# Reshaping a nanobody against a RelE/ParE family toxin

A phenylalanine on a beta strand, with arginines and an aspartate-rich loop nearby, marked the binding site on this type II toxin-antitoxin system RelE/ParE family toxin from Bradyrhizobium. All structures and binding effects described here came from computation, not laboratory measurement.

Target sequence: MRPKLKSRRLGPNTACEYRYTLPALADLDSILTYISATSPQGAERVQRRIRDVIALLLVQPEIGLRTDDPDIRRLTTTPHPFLIFFEIGNQEIIIHAIRHGARDPGGMPCARDPV

Starting nanobody: QVQLVESGGGLVQPGGSLRLSCAASGSISSIEGIGWYRQAPGKQRELVAHITSGGRTDYADSVKGRFTISRDNAKNTVYLQMNSLKPEDTAVYYCNEAERVPTRRGYFYDPLGDSWGQGTQVTVSS

A model of the two together, with the target as the first chain:
Amino acid sequence: MRPKLKSRRLGPNTACEYRYTLPALADLDSILTYISATSPQGAERVQRRIRDVIALLLVQPEIGLRTDDPDIRRLTTTPHPFLIFFEIGNQEIIIHAIRHGARDPGGMPCARDPV
Amino acid sequence: QVQLVESGGGLVQPGGSLRLSCAASGSISSIEGIGWYRQAPGKQRELVAHITSGGRTDYADSVKGRFTISRDNAKNTVYLQMNSLKPEDTAVYYCNEAERVPTRRGYFYDPLGDSWGQGTQVTVSS
């Protein structure tokens, strides 16, 4: 099954949607699995936060910073700093990667007391 | 935060070789990717080579077959071996953390943060 990198649209006036590429889904799964090993509740909060941030991108995609690739933007989430790499396509937002924003070897943001 | 320091640049004749070092203040095993970049006067900074923690490498087309990136985790150092140097390779060379991001067209390597070191000058002069 191909990742949905292109809109499966009904017509030229369809609402903006978002999609994960297969690598981005793998990133999300790895992040949530890691957090869930110590805090299942923390994993659920991170998943919800990432979904909420992507919903904001559907309304205001320009909040993402430009990268050296002209098609790719980067957004840092808060309070749990993840990097979301995305593309603004025709009628869709495409999520290409999700990475940690913090390099602290002591743990993920959700390994501590959440909000 | 791990700091990366460049060294090993110098003046060399065309066809010569240099080995650049990117020494880390801490363990590089926690860094997913490290890239070598270069910037010639009046030009944009460009990626030259990238290496992941797993050892996967990638190179700019202009240096393929001449440059080799490698890492030594025990010494917390990433190297750039530059052979068959050309005047066009003249630039300040920098190393930095770089995220490897899959895209529709392959991969791009996003430098994390705004912080660049002093770099190391490589001059290839006939």

Numbering is sequential along each chain rather than by an antibody scheme. The nanobody began by engaging the toxin through its CDR3 loop, which covered target Phe85 and formed salt bridges around it.

## The middle of CDR3

What P102Q+R105H did to predicted binding was weaken it. Binder Pro102 had rested against target Pro23, and binder Arg105 had paired with target Asp71. The variant could not be placed reliably, so lost loop rigidity and lost charge were only possible explanations. The starting design was kept.

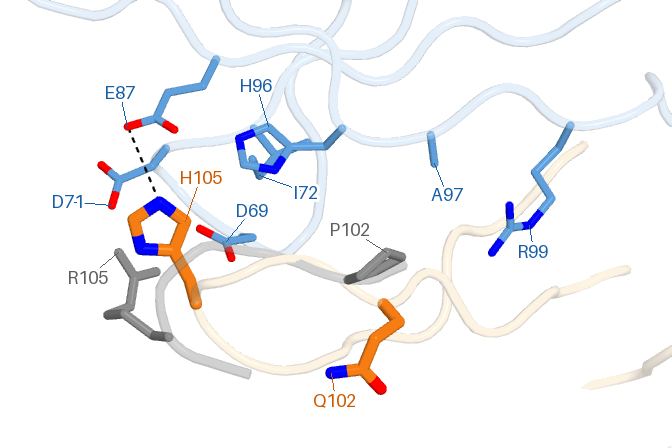
P102Q+R105H is shown with old side chains in gray, new ones in orange, and target residues, including Asp69, Asp71 and Ile72, in blue. Only one of the repeated predictions is pictured each time, with dashes for its possible hydrogen bonds; a bond that most other predictions lack is treated as absent in the text.

## Around target Arg99 and Leu83

E99A+L112M left the nanobody a far stronger predicted binder. Binder Glu99 had formed salt bridges with target Arg99 and Arg103, whereas alanine only grazed the surface. Binder Met112 settled against target Leu83, which leucine had merely brushed, and the pose shifted. Better nonpolar packing may have outweighed the lost ion pairs, though neither change was tested alone. Both were carried forward.

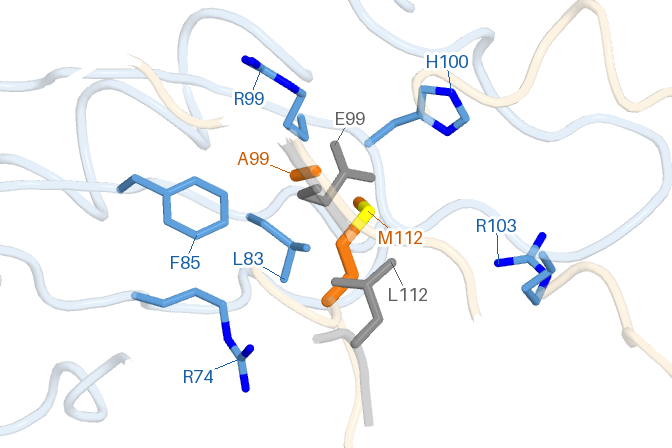
E99A+L112M is shown with target Leu83, Phe85, Arg99 and Arg103.

## CDR2 and target Glu87

For T52S+R56S, the computed effect on binding was about neutral. In CDR2, Thr52 and Arg56 had lightly touched target Asp113 and Val115, respectively, and neither serine kept a lasting contact. Those glancing interactions apparently mattered little, and the variant was not adopted.

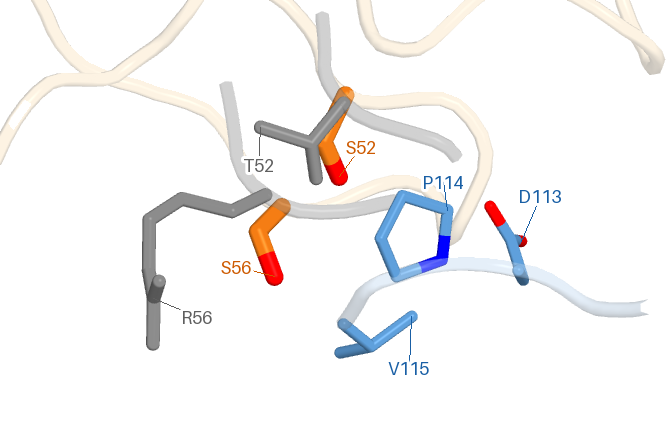
T52S+R56S is shown with target Asp113, Pro114 and Val115.

Modeled next was T52V+R104Y, which appeared to impair binding severely. Binder Val52 had no stable partner. Binder Arg104 had made a salt bridge with target Glu87, while tyrosine hydrogen-bonded to that glutamate and lay against it and target His96. A neutral ring may have been a poor substitute for the charge, although valine could have shared the blame. Both changes were dropped.

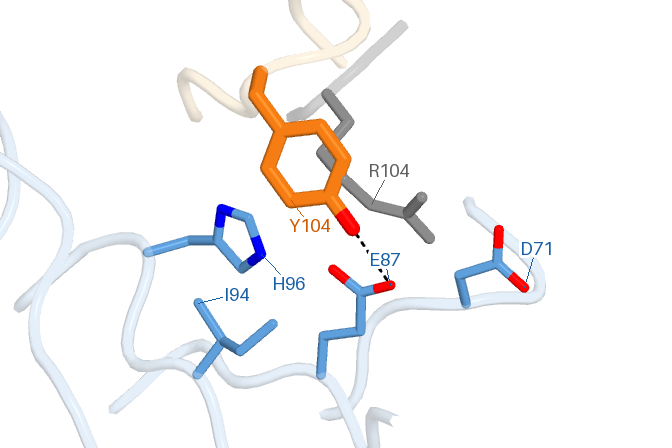
R104Y is shown with target Asp71, Glu87, Ile94 and His96.

## Around target Arg74 and Phe85

What R105F+D110F did in the model was weaken binding greatly. Binder Arg105 had been bridging to target Asp69 and Asp71, and phenylalanine held neither. Binder Phe110 lay against target Arg74, Leu83 and Phe85 but lacked aspartate's salt bridge to Arg74. The pose shifted, and binder Phe108 left target Ile72 and Phe85. Added aromatic surface seemingly could not repay these losses, and the variant was discarded.

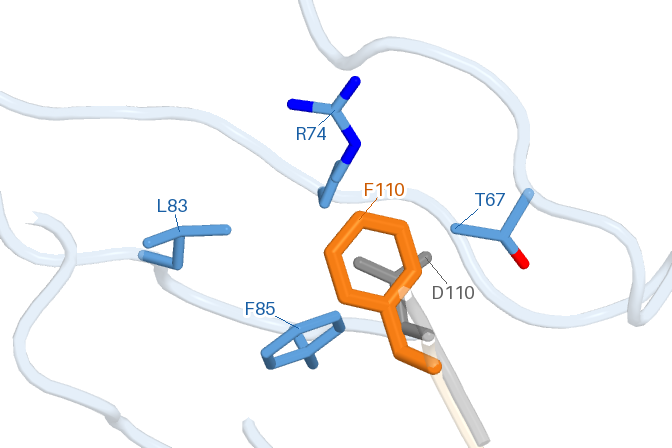
D110F is shown with target Thr67, Arg74, Leu83 and Phe85.

D110E alone left the nanobody a weaker predicted binder. Glutamate preserved the salt bridge with target Arg74, reached target Thr67 and hydrogen-bonded to the backbone of target Asp68. Its extra methylene also brought its negative charge near that aspartate, and the pose moved. Either might have been costly in this background, and Asp110 stayed.

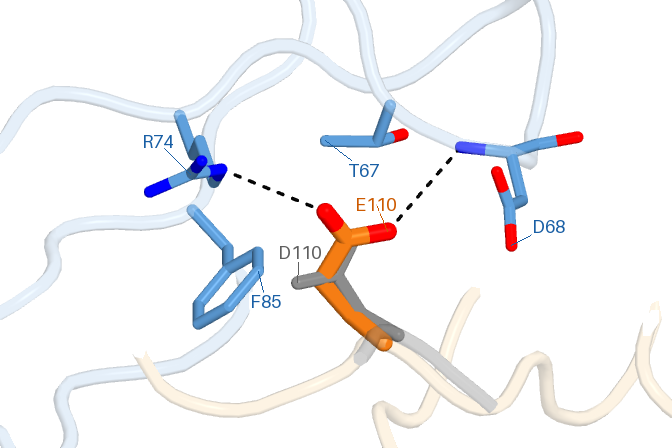
D110E is shown with target Thr67, Asp68, Arg74 and Phe85.

For V101I, the predicted effect on binding was favorable. Binder Val101 had leaned on target Phe85, and isoleucine kept that contact while extending to target Ala97 and Arg99. The added carbon probably filled spare room without sacrificing the branched, nonpolar shape. This became the best design so far.

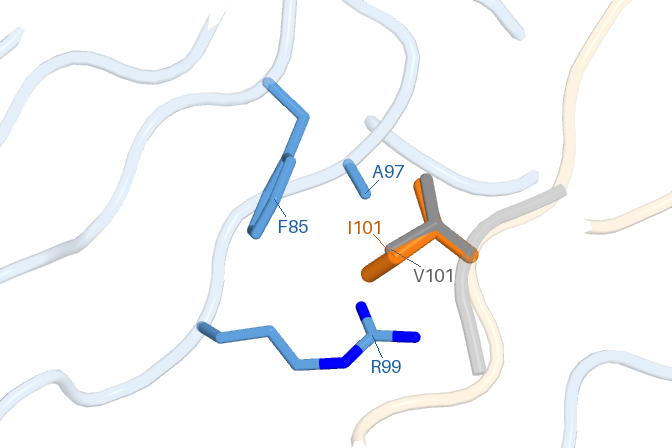
V101I is shown with target Phe85, Ala97 and Arg99.

## The CDR3 backbone and the target's acidic loop

When R100W+D110E was modeled, it appeared to leave binding essentially unaffected. Binder position 100 hydrogen-bonded to target Arg99 through its backbone, which tryptophan also supplied. Binder Glu110 again kept the bridge to target Arg74 while approaching Asp68. In CDR1, Ile31 gained contact with target Arg103 and Glu32 lost its packing against target Arg99. Gains and losses may have canceled, and neither change was kept.

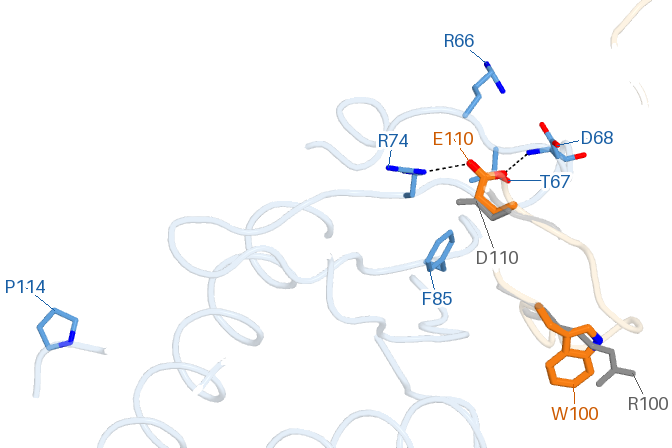
R100W+D110E is shown with target Asp68, Arg74, Phe85 and Pro114.

What R100Q did to computed binding was weaken it. Glutamine retained the backbone hydrogen bond to target Arg99, so the contacts did not explain the decline. The binder kept Arg100.

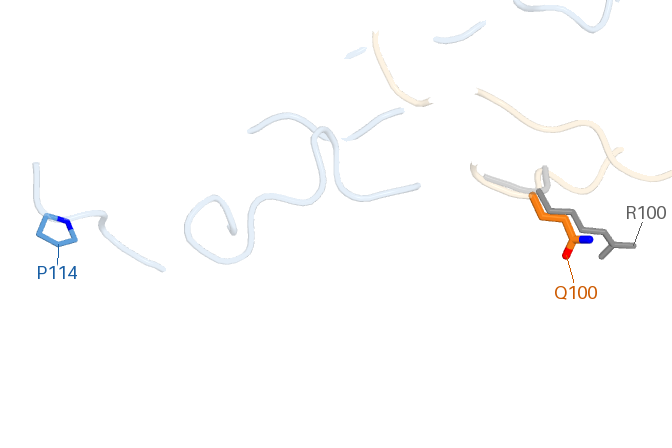
R100Q is shown with target Pro114.

T103N+D110E made the nanobody a stronger predicted binder. Like threonine, binder Asn103 sat against target Ile72, but it added a hydrogen bond to target Asp69. Binder Glu110 made its familiar contacts, and in the shifted pose binder Phe108 reached target Asp68 while leaving Phe85. An amide donor suits an aspartate, making Asn103 a plausible contributor, but it was never tested alone. Both changes entered the best design so far.

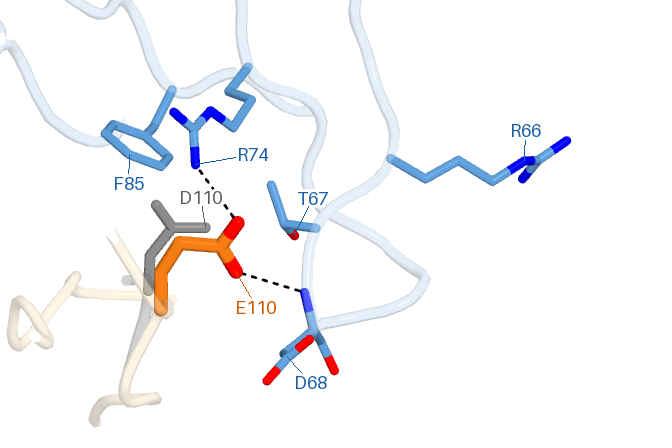
D110E is shown with target Arg66, Thr67, Asp68, Arg74 and Phe85.

## CDR1, CDR2 and the far end of CDR3

For I34V, the predicted effect on binding was roughly neutral. Neither residue at this CDR1 position engaged the toxin consistently, so removing a carbon presumably disturbed little. Ile34 was retained.

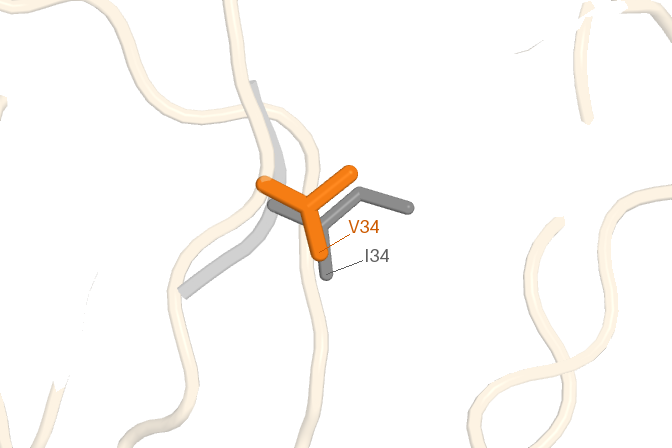
I34V is shown with no target residue near enough to draw.

The next variant modeled was R56S+M112L, and it appeared to impair binding. Binder position 56 had no lasting contact before or after. Binder Met112 had by now come to rest on target Phe85, whereas leucine met target Leu83 in an altered pose. Methionine's longer, flexible chain may have fitted this patch better, consistent with the earlier variant that introduced it. The pair was set aside.

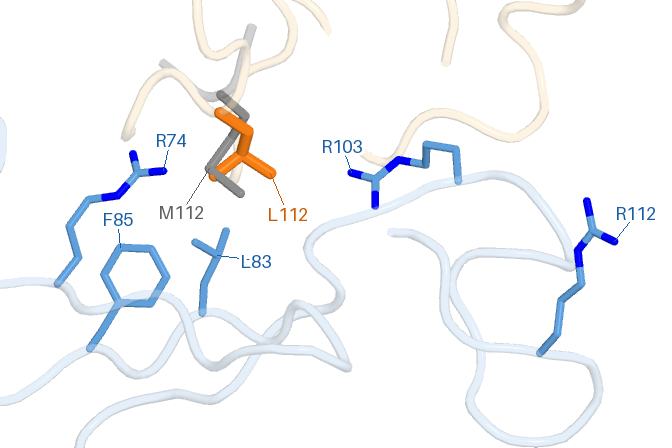
M112L is shown with target Arg74, Leu83, Phe85 and Arg103.

## Along target Thr67 to Arg74

What F108G did to predicted binding was weaken it sharply. The ring of binder Phe108 had stretched across target Thr67, Asp68, Asp69 and Ile72, and glycine held none of them. The pose changed, and binder Glu110 lost its salt bridge to target Arg74. The ring probably both covered the target loop and braced CDR3, and it was kept.

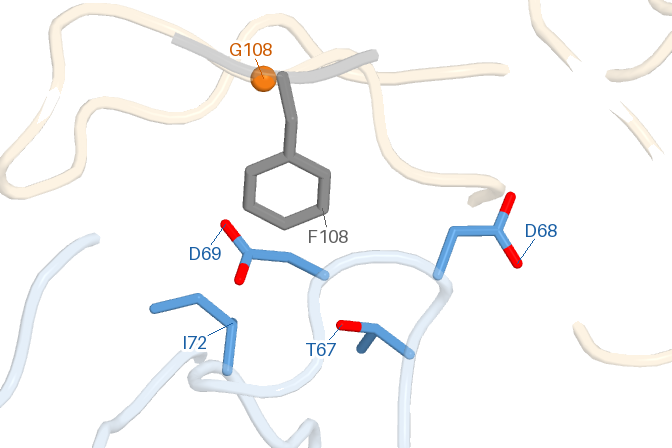
F108G is shown with target Thr67, Asp68, Asp69 and Ile72.

R105P left the nanobody a weaker binder in the model. Binder Arg105 had formed salt bridges with target Asp69 and Asp71, while proline found no steady partner. Proline also constrains the backbone, but lost positive charge was the simplest inference, since it fitted the histidine and phenylalanine variants too. Arginine stayed.

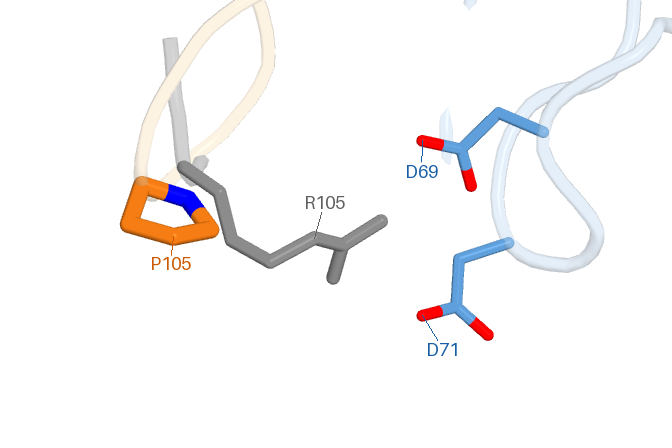
R105P is shown with target Asp69 and Asp71.

For R56S+Y109V, the computed effect on binding was favorable. Binder position 56 remained disengaged, and binder Val109 only skimmed target Asp68, as tyrosine had. Elsewhere, binder Glu32 and Met112 closed against target Arg99, while binder Pro111 drew away from Asp68. The changed residues' own contacts did not explain the gain, which may have been indirect. Both changes were carried forward.

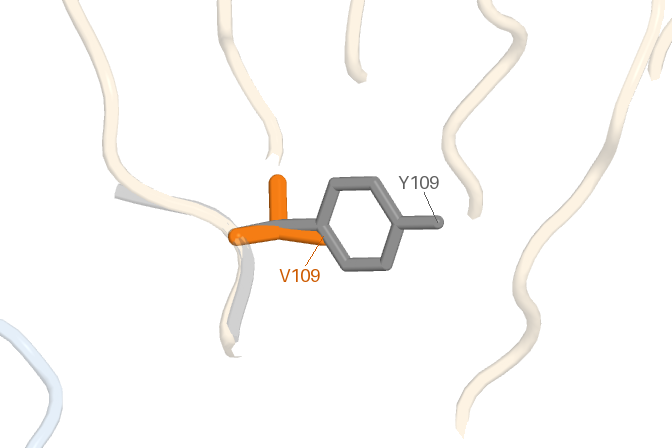
Y109V is shown with no target residue near enough to draw.

Modeling E110N suggested that it impaired binding. Binder Asn110 still touched target Phe85 but gave up glutamate's salt bridge to Arg74, contact with Thr67 and hydrogen bond to the Asp68 backbone. Binder Pro111 also lost its backbone hydrogen bond to target Arg74. Depriving that arginine of partners may have been the cost, and Glu110 remained.

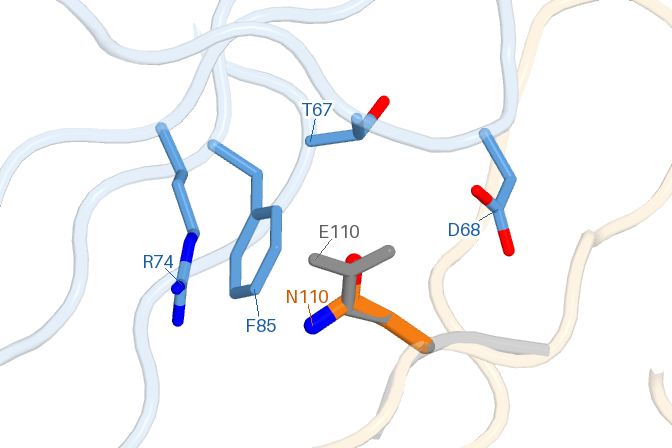
E110N is shown with target Thr67, Asp68, Arg74 and Phe85.

E110A left the nanobody about as good a predicted binder as the best design so far. Alanine likewise kept only the contact with target Phe85, and the bond from binder Pro111 again disappeared. This time, however, binder Asp114 formed a salt bridge with target Arg74, and binder Phe108 regained target Phe85. Such compensation could explain why alanine fared better than asparagine. The change was not adopted.

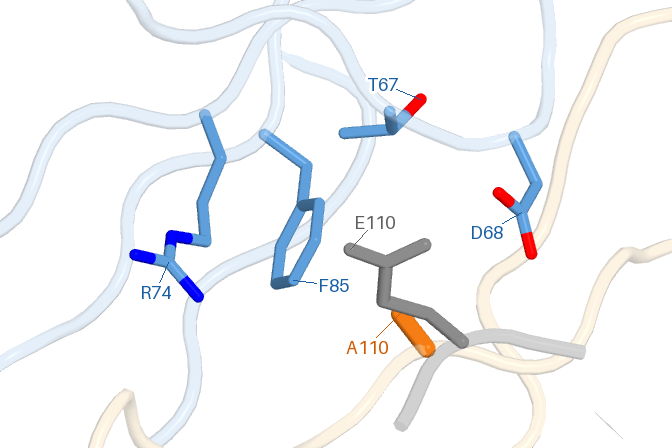
E110A is shown with target Thr67, Asp68, Arg74 and Phe85.

## The whole interface

The best design overall carried R56S+E99A+V101I+T103N+Y109V+D110E+L112M. It was predicted to bind far better than the starting nanobody, with a confidently modeled interface.

Final sequence: QVQLVESGGGLVQPGGSLRLSCAASGSISSIEGIGWYRQAPGKQRELVAHITSGGSTDYADSVKGRFTISRDNAKNTVYLQMNSLKPEDTAVYYCNEAARIPNRRGYFVEPMGDSWGQGTQVTVSS

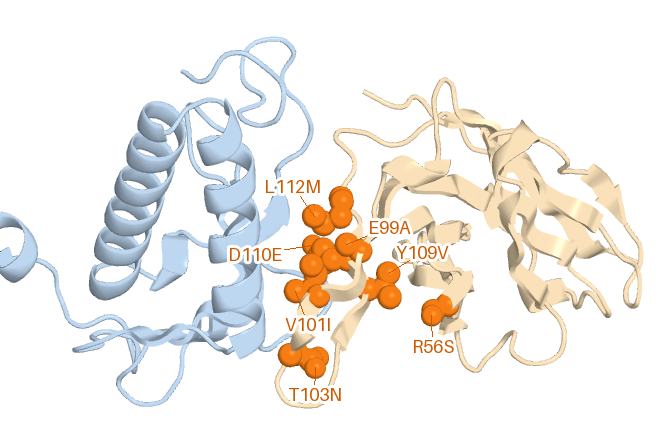
The final complex is shown with the target in pale blue, the binder in pale orange, and side chains that differ from the start as orange spheres.

The predictions favored a CDR3 that covered target Phe85 and Arg99 with well-fitted nonpolar side chains: isoleucine at binder position 101 and methionine at 112, the latter introduced together with a small alanine at 99. They strongly favored keeping binder Phe108 across the target's acidic loop. Binder Pro102 against target Pro23, and binder Glu32 and the Arg100 backbone at target Arg99, extended the footprint.

Around this center, the predictions favored complementary polar groups: binder Arg104 for target Glu87, the hydrogen-bond donor Asn103 for target Asp69, and an acidic partner for target Arg74. Binder Glu110 filled that last role, although its value depended on the surrounding sequence. Arginine was also preferred at binder position 105, even though its salt bridges were not among the final model's main contacts.

The predictions disfavored variants that removed the binder's Phe108 ring, traded its salt-bridging residues at 104, 105 or 110 for aromatics, or introduced Gln100 or Asn110. Not every ion pair needed saving, however, since the large predicted gain came in a variant that gave up those of binder Glu99.